The target is a helix-turn-helix domain-containing protein from Actinomycetota.

Target sequence: MDEKVAKTPRPHMLDVDEVAELLRIKKGSAYEVIRKINAEQEARGRVVIRGRVRSDVFDALYFPEVD

Starting antibody Fv, numbered sequentially along each chain: VH: QVQLPESGPRLVKPSETLSLTCSVSGESISNSDDEWTWIRQHPGKGLEWIGNIEYTGTTDYSPSLKTRLTISIDTSKNQFYLRLNSATAADTAVYYCARLRLAEDEDEKYGYIMDVWGQGTTVTVSS VL: DIVMTQSPLSLPVTPGEPASISCRSSQSSLLIERFANADWYLQKPGQSPQLLIYLGSNRFSGVPDRFSGSGSGTYFTLKISRVEAEDVGVYYCMQKFYVPFTFGQGTKVEIK

Co-folded model of the target and the binder:
């Protein structure tokens, strides 16, 4: 499918304040989360924006596919 | 060089308020990358976090102390303060202030670190 | 509250030998396992604590390279490759991923 090809909206870029609120953590911890996600993305050859994380990448890590 | 001397009465009577001042020298306390921290160490024991304050006045408090605790800041004096109401002998400790600084490496922020500590001041709560 | 449990609590060492201190977090969740780190402090006798290792493995400025930190999530290790007499004191791990920030009980390193 199909559905994600046809009408998937562009993910927005979460900033540190948004990550802190979504995870209910301090801003300092949110910086740690963003930095680790971006390091993993760069290791996979993806381009990152410092201090930001794509919402779809973040959601995949927070609610990972079980199988 | 940034220094964080603590000051205040060394002896506090039970039920009275424990009040301490941390004087920040060598930099401005008004910095969005910094939070200011109180930590204590009971005799012969380990370290206990008390709370943080940002220059805006926003605080985080240890839940075990929250009902008695006020941390405040005066940016014009470059100082922040600890007030602990209804002191008991269990509040006897060495009190430290510390800087919680947003660490940065190659233009990327890592998170906060407690990189500068005061020398500590001993407060005894006793009749 | 997250409890940080250090092992051992007392560590007598011979100068020139390695030392290792572990620190374990009381909670295990997806966020903690994935993202949590520890900081390490040394309190030398009669002194205030000083930062050694921040955010898991980063050596603070001026800290000798015989100190190294590793681990993430719920288990962390501080290693000293060759202990020197000046390394005596109490070592603390600390987590600040969640409020309240919490320290381990401390590990007293001393020359035997």
């Amino acid at each position: 499918m199909d559905e994600k090809v046809a009408k998937t909206p562009r993910p927005h870029m979460l900033d540190v304040d948004e990550v802190a609120e979504l995870l209910r953590i301090k801003k300092g911890s949110a910086y740690e989360v963003i930095r680790k996600i971006n390091a993993e993305q760069e290791a996979r050859g993806r381009v990152v924006i410092r201090g930001r994380v794509r919402s779809d990448v973040f959601d995949a890590l927070y609610f990972p596919e079980v199988d | 060089q940034v220094q964080l001397p603590e000051s205040g009465p060394r002896l506090v009577k039970p039920s009275e308020t424990l009040s301490l001042t941390c004087s920040v020298s060598g930099e401005s306390i008004s910095n969005s990358d910094d939070e200011w921290t109180w930590i204590r160490q009971h005799p012969g024991k380990g370290l206990e976090w008390i709370g943080n304050i940002e220059y805006t006045g926003t605080t985080d408090y240890s839940p075990s102390l929250k009902t008695r605790l006020t941390i405040s800041i005066d940016t014009s004096k470059n100082q922040f303060y600890l007030r602990l109401n209804s002191a008991t002998a269990a509040d006897t400790a060495v009190y430290y202030c510390a800087r919680l600084r947003l660490a940065e490496d190659e233009d990327e922020k890592y998170g906060y670190i407690m990189d500068v500590w005061g020398q500590g001041t001993t407060v005894t709560v006793s009749s | 509250d997250i409890v940080m449990t250090q092992s051992p609590l007392s560590l007598p060492v011979t100068p020139g030998e390695p030392a290792s201190i572990s620190c374990r977090s009381s909670q295990s969740s997806l966020l903690i396992e994935r993202f949590a780190n520890a900081d390490w402090y040394l309190q030398k006798p009669g002194q205030s604590p000083q930062l050694l290792i921040y955010l898991g493995s980063n050596r603070f400025s001026g800290v000798p390279d015989r100190f190294s930190g590793s681990g993430s999530g719920t288990y962390f290790t501080l290693k000293i490759s060759r202990v020197e007499a000046e390394d005596v004191g109490v070592y603390y791990c600390m987590q600040k991923f969640y409020v309240p920030f919490t320290f381990g009980q401390g590990t007293k390193v001393e020359i035997k």

None of these binders has been made or tested, so all structures and outcomes are computed predictions.

Trial 1: What does light F97V do? The original phenylalanine rests against target Ile25, Ser29 and Val33, with a backbone hydrogen bond to Ser29.

Prediction: The variant ranks worse, and the starting design remains the template, the design on which new mutations are made. No reliable bound arrangement emerges, so there are no new contacts to read. Valine is hydrophobic too, but may be too short to cover the same patch.

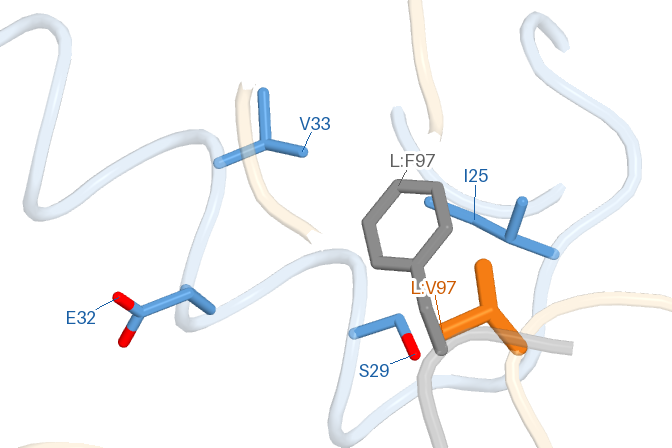
Light F97V beside target Ile25, Ser29, Glu32 and Val33, with the old side chain in gray, the new one in orange and the target residues in blue. Dashes in these pictures mark polar contacts in a single prediction; the text follows the consensus of the predictions, so the two can differ.

Trial 2: How does light L30P + R34W fare? Light Leu30 only grazes target Tyr62, while light Arg34 forms a salt bridge with target Glu40 and a backbone hydrogen bond to Lys36.

Prediction: It scores far below the template and cannot be placed on the target with confidence. Tryptophan cannot replace the charge pair, and proline may distort the CDR-L1 loop. Either could be responsible.

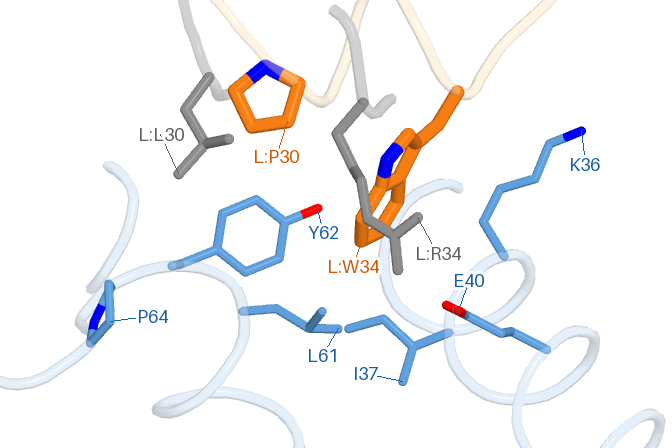
Light L30P + R34W, with target residues including Lys36, Glu40 and Tyr62.

Trial 3: What happens with heavy Y110L? This CDR-H3 tyrosine lies against target Arg35 and hydrogen bonds to it.

Prediction: The variant is a better predicted binder and becomes the template. Leucine stays against target Arg35 but gives up the hydrogen bond. That bond seems dispensable, though the contacts do not explain the gain.

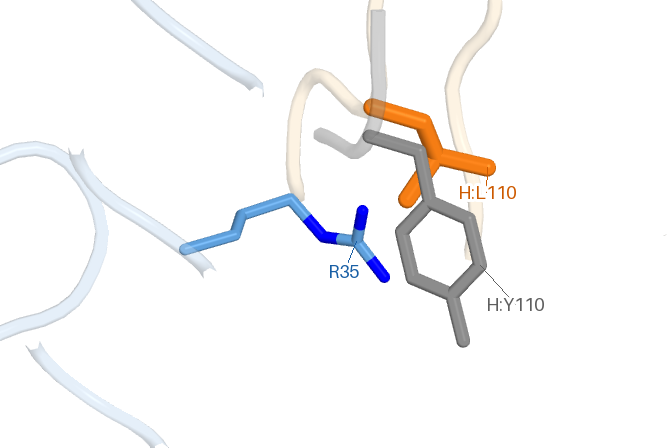
Heavy Y110L next to target Arg35.

Trial 4: What about heavy L110H + light F35V? The leucine touches target Arg35, and the phenylalanine, in CDR-L1, covers target Val33, Lys36 and Ile37.

Prediction: Predicted affinity increases, and both mutations join the template. Heavy His110 both touches and hydrogen bonds to target Arg35, while light Val35 sits against target Glu32, Val33 and Lys36. Light Arg34 and Phe97 gain packing contacts, although light Arg34 and Lys96 lose backbone hydrogen bonds. A compact polar ring may suit the arginine, or the smaller valine may let the loops settle against the helix; this trial cannot separate the two.

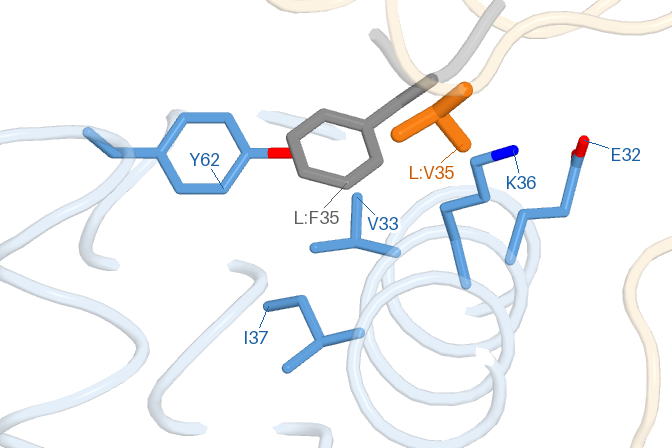
Light F35V among target Glu32, Val33, Lys36, Ile37 and Tyr62.

Trial 5: How does light Y98L compare? The tyrosine, in CDR-L3, leans on target Ile25.

Prediction: It ranks about the same, and the template is kept. Leucine only brushes target Ile25, which suggests that the ring's contact there contributes little.

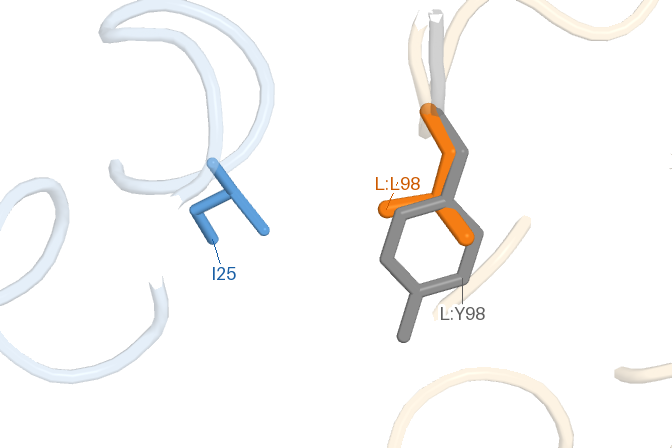
Light Y98L beside target Ile25.

Trial 6: What follows from heavy K109Y, at a CDR-H3 lysine that lies against target Tyr31?

Prediction: Predicted affinity is essentially unchanged, so the lysine stays. The new tyrosine touches the same target residue. Either a lysine's hydrocarbon stem or an aromatic ring can apparently supply this contact.

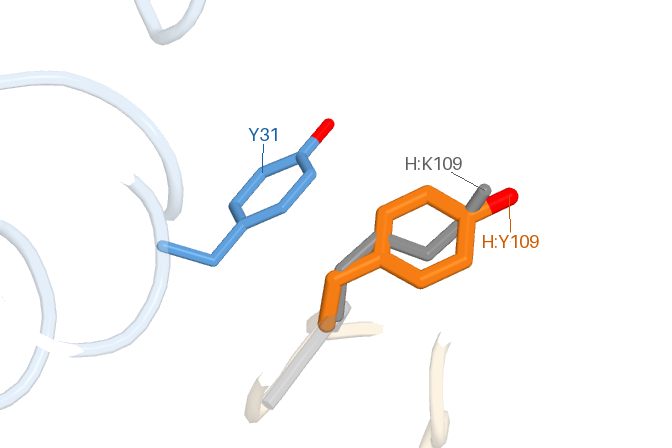
Heavy K109Y beside target Tyr31.

Trial 7: What does heavy E106G do? This CDR-H3 glutamate makes a salt bridge and a backbone hydrogen bond with target Arg50.

Prediction: The variant scores about level with the template and is not adopted. Glycine has no lasting contact with the target, but heavy Asp105 picks up a salt bridge to target Arg35. This acidic loop may be able to trade one charge pair for another.

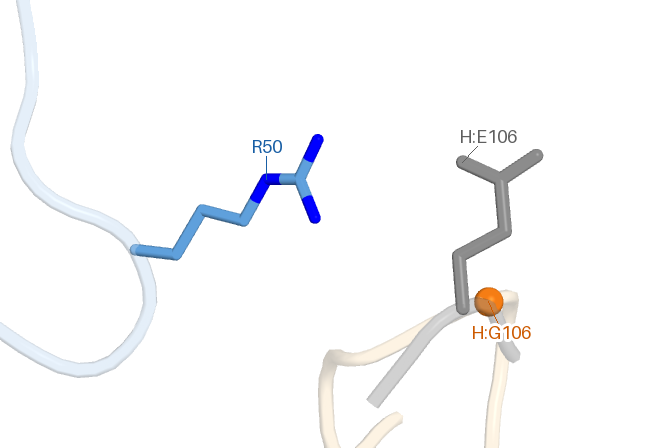
Heavy E106G near target Arg50.

Trial 8: Where does light V35W + F97S rank? The valine contacts target Glu32, Val33 and Lys36. The phenylalanine meets target Ile25, Ser29, Glu32 and Val33, with a backbone hydrogen bond to Ser29.

Prediction: It ranks far worse, with no dependable model of the complex. Tryptophan may crowd the helix, while serine removes a broad nonpolar surface. The latter would fit trial 1, but the two effects are not isolated.

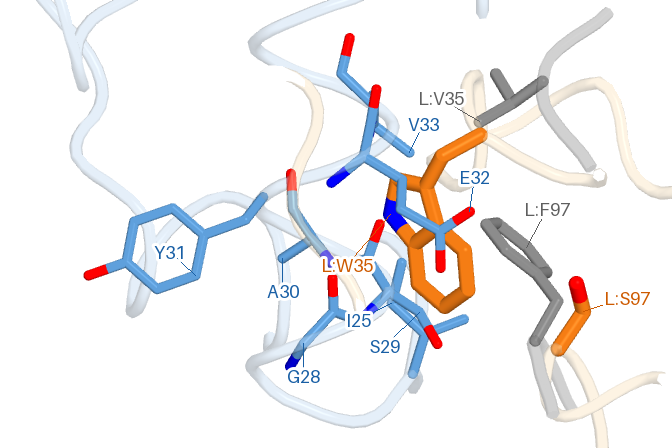
Light V35W + F97S laid onto the template's pose, with target residues including Ile25, Ser29, Glu32 and Val33.

Trial 9: How does heavy L102I + light Y98L fare? The CDR-H3 leucine touches target Tyr31, and the light-chain tyrosine touches target Ile25.

Prediction: The pair scores above the template and is carried forward. Heavy Ile102 reaches target Lys27 and Gly28 as well as Tyr31, while light Leu98 again only skims target Ile25. Elsewhere, heavy Asp60 gains packing against target Lys26, heavy Tyr112 leaves target Lys27, and light Leu31 leaves target Leu23. Since light Y98L alone is neutral on the same template, isoleucine probably drives the gain, perhaps because branching nearer the backbone fits the start of this helix.

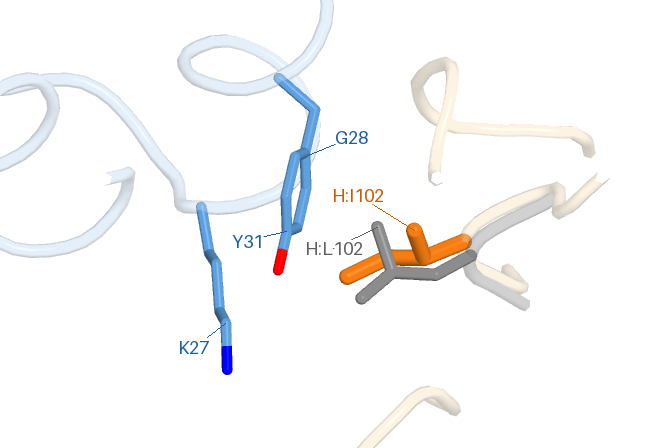
Heavy L102I with target Lys27, Gly28 and Tyr31.

Trial 10: What comes of heavy E35D + light F97Y? The CDR-H1 glutamate forms a salt bridge with target Lys26. The phenylalanine contacts target Ser29, Glu32 and Val33, and still has its backbone bond to Ser29.

Prediction: Predicted affinity decreases sharply. Heavy Asp35 keeps the bridge, while light Tyr97 hydrogen bonds to target Glu32 and loses Ser29 and Val33. Among other shifts, light Arg34 loses its bridge to target Glu40. The added hydroxyl may pull the ring out of position, although the shorter acid could also contribute.

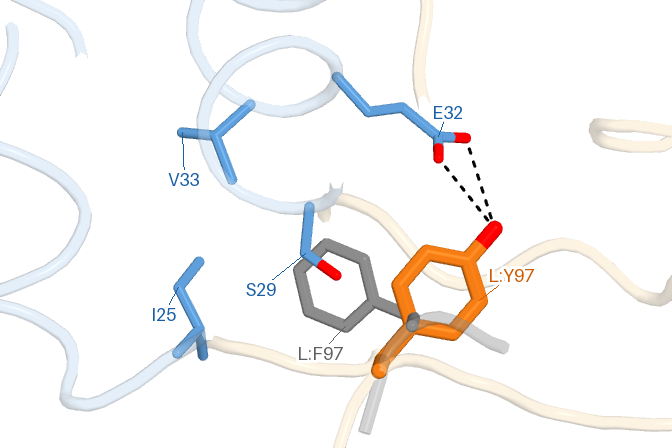
Light F97Y with target Ile25, Ser29, Glu32 and Val33.

Trial 11: What is the effect of heavy Y112L? This CDR-H3 tyrosine sits against target Lys26 and Gly28 and hydrogen bonds to the Gly28 backbone.

Prediction: This is a far poorer predicted binder. Leucine retains only the packing against target Gly28. Heavy Ile102 also loses target Lys27 and Gly28, and heavy Asp60 loses its packing against target Lys26. Glycine leaves the backbone accessible, and a flat ring with a hydroxyl probably exploits this while steadying neighboring contacts.

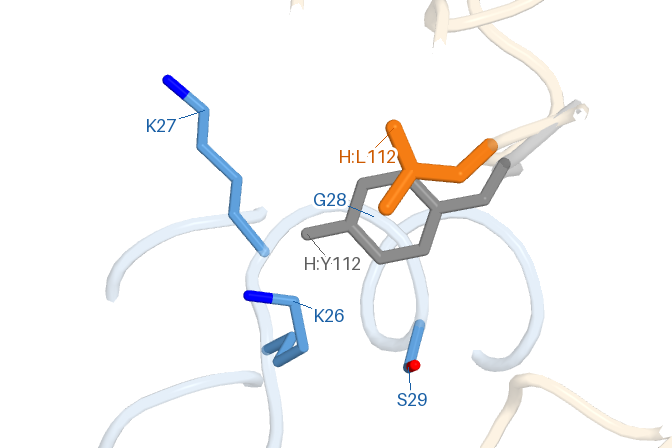
Heavy Y112L against target Lys26, Lys27, Gly28 and Ser29.

Trial 12: What about heavy D60E + Y112D? The CDR-H2 aspartate touches target Lys26 and forms a salt bridge with it, while the tyrosine engages target Lys26 and Gly28.

Prediction: The variant ranks worse. Heavy Glu60 makes no stable target contact, and heavy Asp112 hardly reaches target Lys26, Gly28 and Ser29. Light Lys96 gains a salt bridge to target Glu32. Negative charge near a lysine seems insufficient without suitable geometry.

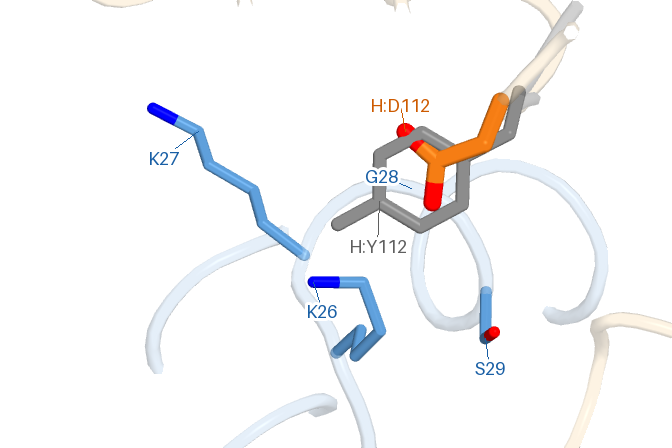
Heavy Y112D near target Lys26, Lys27, Gly28 and Ser29.

Trial 13: How does heavy Y112R + light R34K compare? The tyrosine contacts target Lys26 and Gly28; the arginine pairs with target Glu40 and rests on Leu61.

Prediction: It scores far below the template. Heavy Arg112 touches target Gly28 but puts positive charge near Lys26. Light Lys34 makes a backbone hydrogen bond to target Lys36, and the Glu40 bridge is gone. Despite some new contacts elsewhere, heavy Ile102 again loses target Lys27 and Gly28. Both repulsion and the missing bridge are plausible causes.

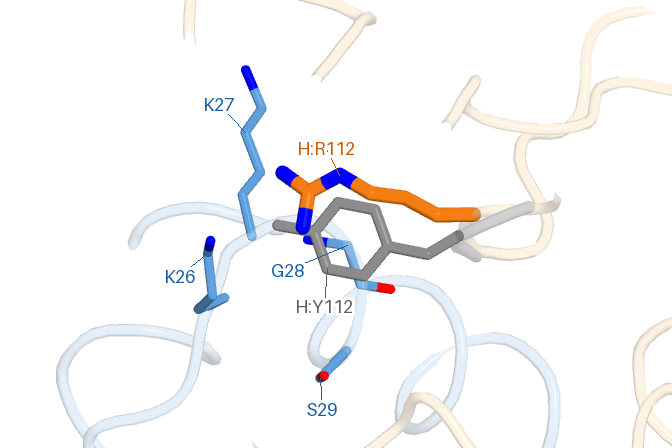
Heavy Y112R beside target Lys26, Lys27, Gly28 and Ser29.

Trial 14: What does heavy D60Y do, replacing the aspartate that touches and pairs with target Lys26?

Prediction: Predicted affinity decreases. Tyrosine still lies against the lysine but cannot form a salt bridge, and light Val35 loses contact with target Glu32. The aspartate's charge therefore seems to matter.

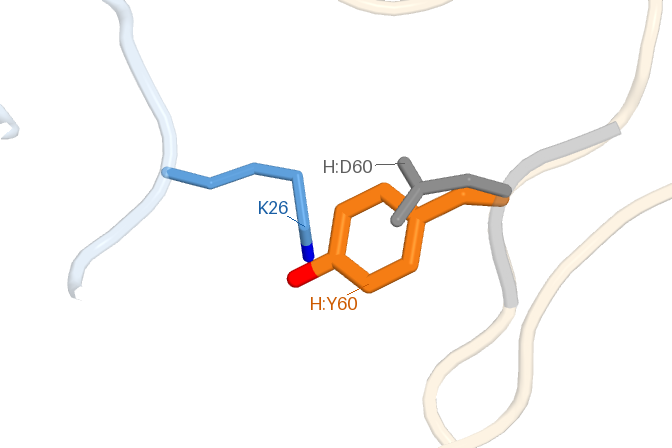
Heavy D60Y next to target Lys26.

Trial 15: Where does heavy E35D + Y112I land? The glutamate pairs with target Lys26, and the tyrosine spans target Lys26 and Gly28.

Prediction: It ranks far worse. Heavy Asp35 has no steady partner this time, heavy Ile112 scarcely meets target Gly28, and heavy Asp60 and Ile102 lose packing. The resemblance to trial 11 suggests that removing the tyrosine could explain much of the drop.

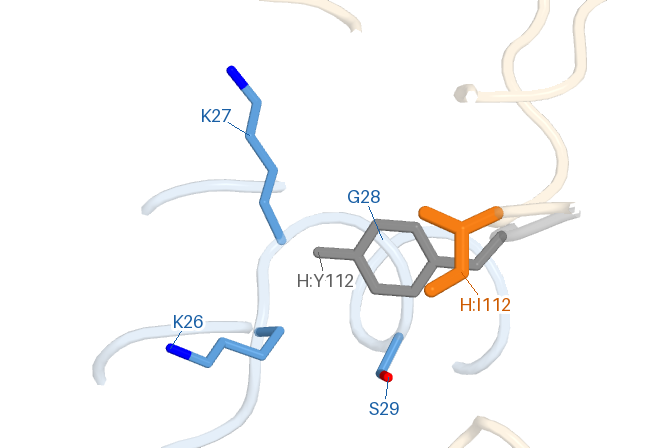
Heavy Y112I with target Lys26, Lys27, Gly28 and Ser29.

Trial 16: What happens with light F97T + F101E? In CDR-L3, light Phe97 covers target Ser29, Glu32 and Val33, and light Phe101 rests on target Lys26.

Prediction: The result is a much poorer predicted binder, so the template stands. Light Thr97 only hydrogen bonds to target Glu32, and light Glu101 finds no lasting contact despite its complementary charge. Light Lys96 gains a bridge to target Glu32, but light Arg34 loses its bridge to target Glu40. The polar replacements probably cannot make up for the lost ring packing.

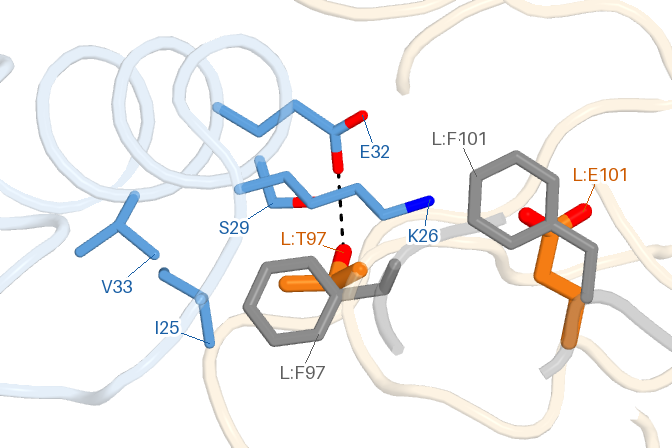
Light F97T + F101E with target Ile25, Lys26, Ser29, Glu32 and Val33.

The best design is the template from trial 9, carrying heavy L102I + Y110H and light F35V + Y98L. It ranks far better than the start, and its interface is modelled with moderate confidence.

Final sequence: VH: QVQLPESGPRLVKPSETLSLTCSVSGESISNSDDEWTWIRQHPGKGLEWIGNIEYTGTTDYSPSLKTRLTISIDTSKNQFYLRLNSATAADTAVYYCARLRIAEDEDEKHGYIMDVWGQGTTVTVSS VL: DIVMTQSPLSLPVTPGEPASISCRSSQSSLLIERVANADWYLQKPGQSPQLLIYLGSNRFSGVPDRFSGSGSGTYFTLKISRVEAEDVGVYYCMQKFLVPFTFGQGTKVEIK

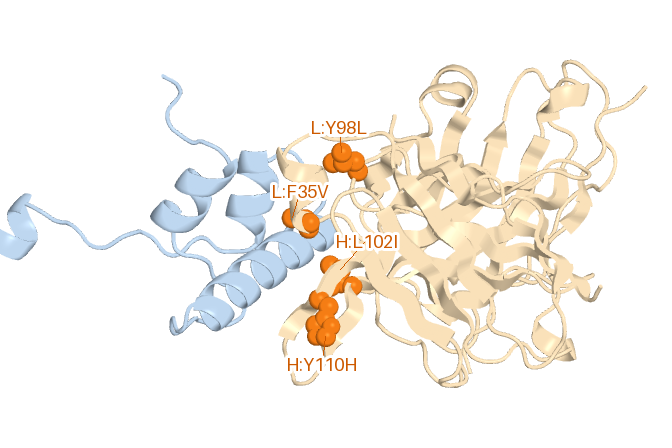
The whole final complex, with the target in pale blue, the binder in pale orange and the side chains that differ from the start as orange spheres.

The predictions favor a binder that surrounds target Lys26 with well-placed acids, heavy Glu35 and Asp60, and with packing from heavy Tyr112 and light Val99 and Phe101. Two rings appear especially important: heavy Tyr112, bonded to the backbone of target Gly28, and light Phe97, over target Ser29, Glu32 and Val33. Every variant replacing either ranks worse, though many also carry a second mutation.

Along the target helix, the favored design places branched hydrophobic side chains at heavy 102 and light 35 and a histidine at heavy 110 against target Arg35, with the last two supported only as a pair. It also keeps light Arg34 opposite target Glu40. Light 98 and heavy 106 and 109 tolerate the substitutions tried.

The predictions argue against shrinking the two key rings, removing the charge at heavy 60 or bringing positive charge near target Lys26. Even conservative swaps, such as an added hydroxyl at light 97 or a longer acid at heavy 60, deserve caution, since the modelled contacts depend on reach and shape as well as chemistry.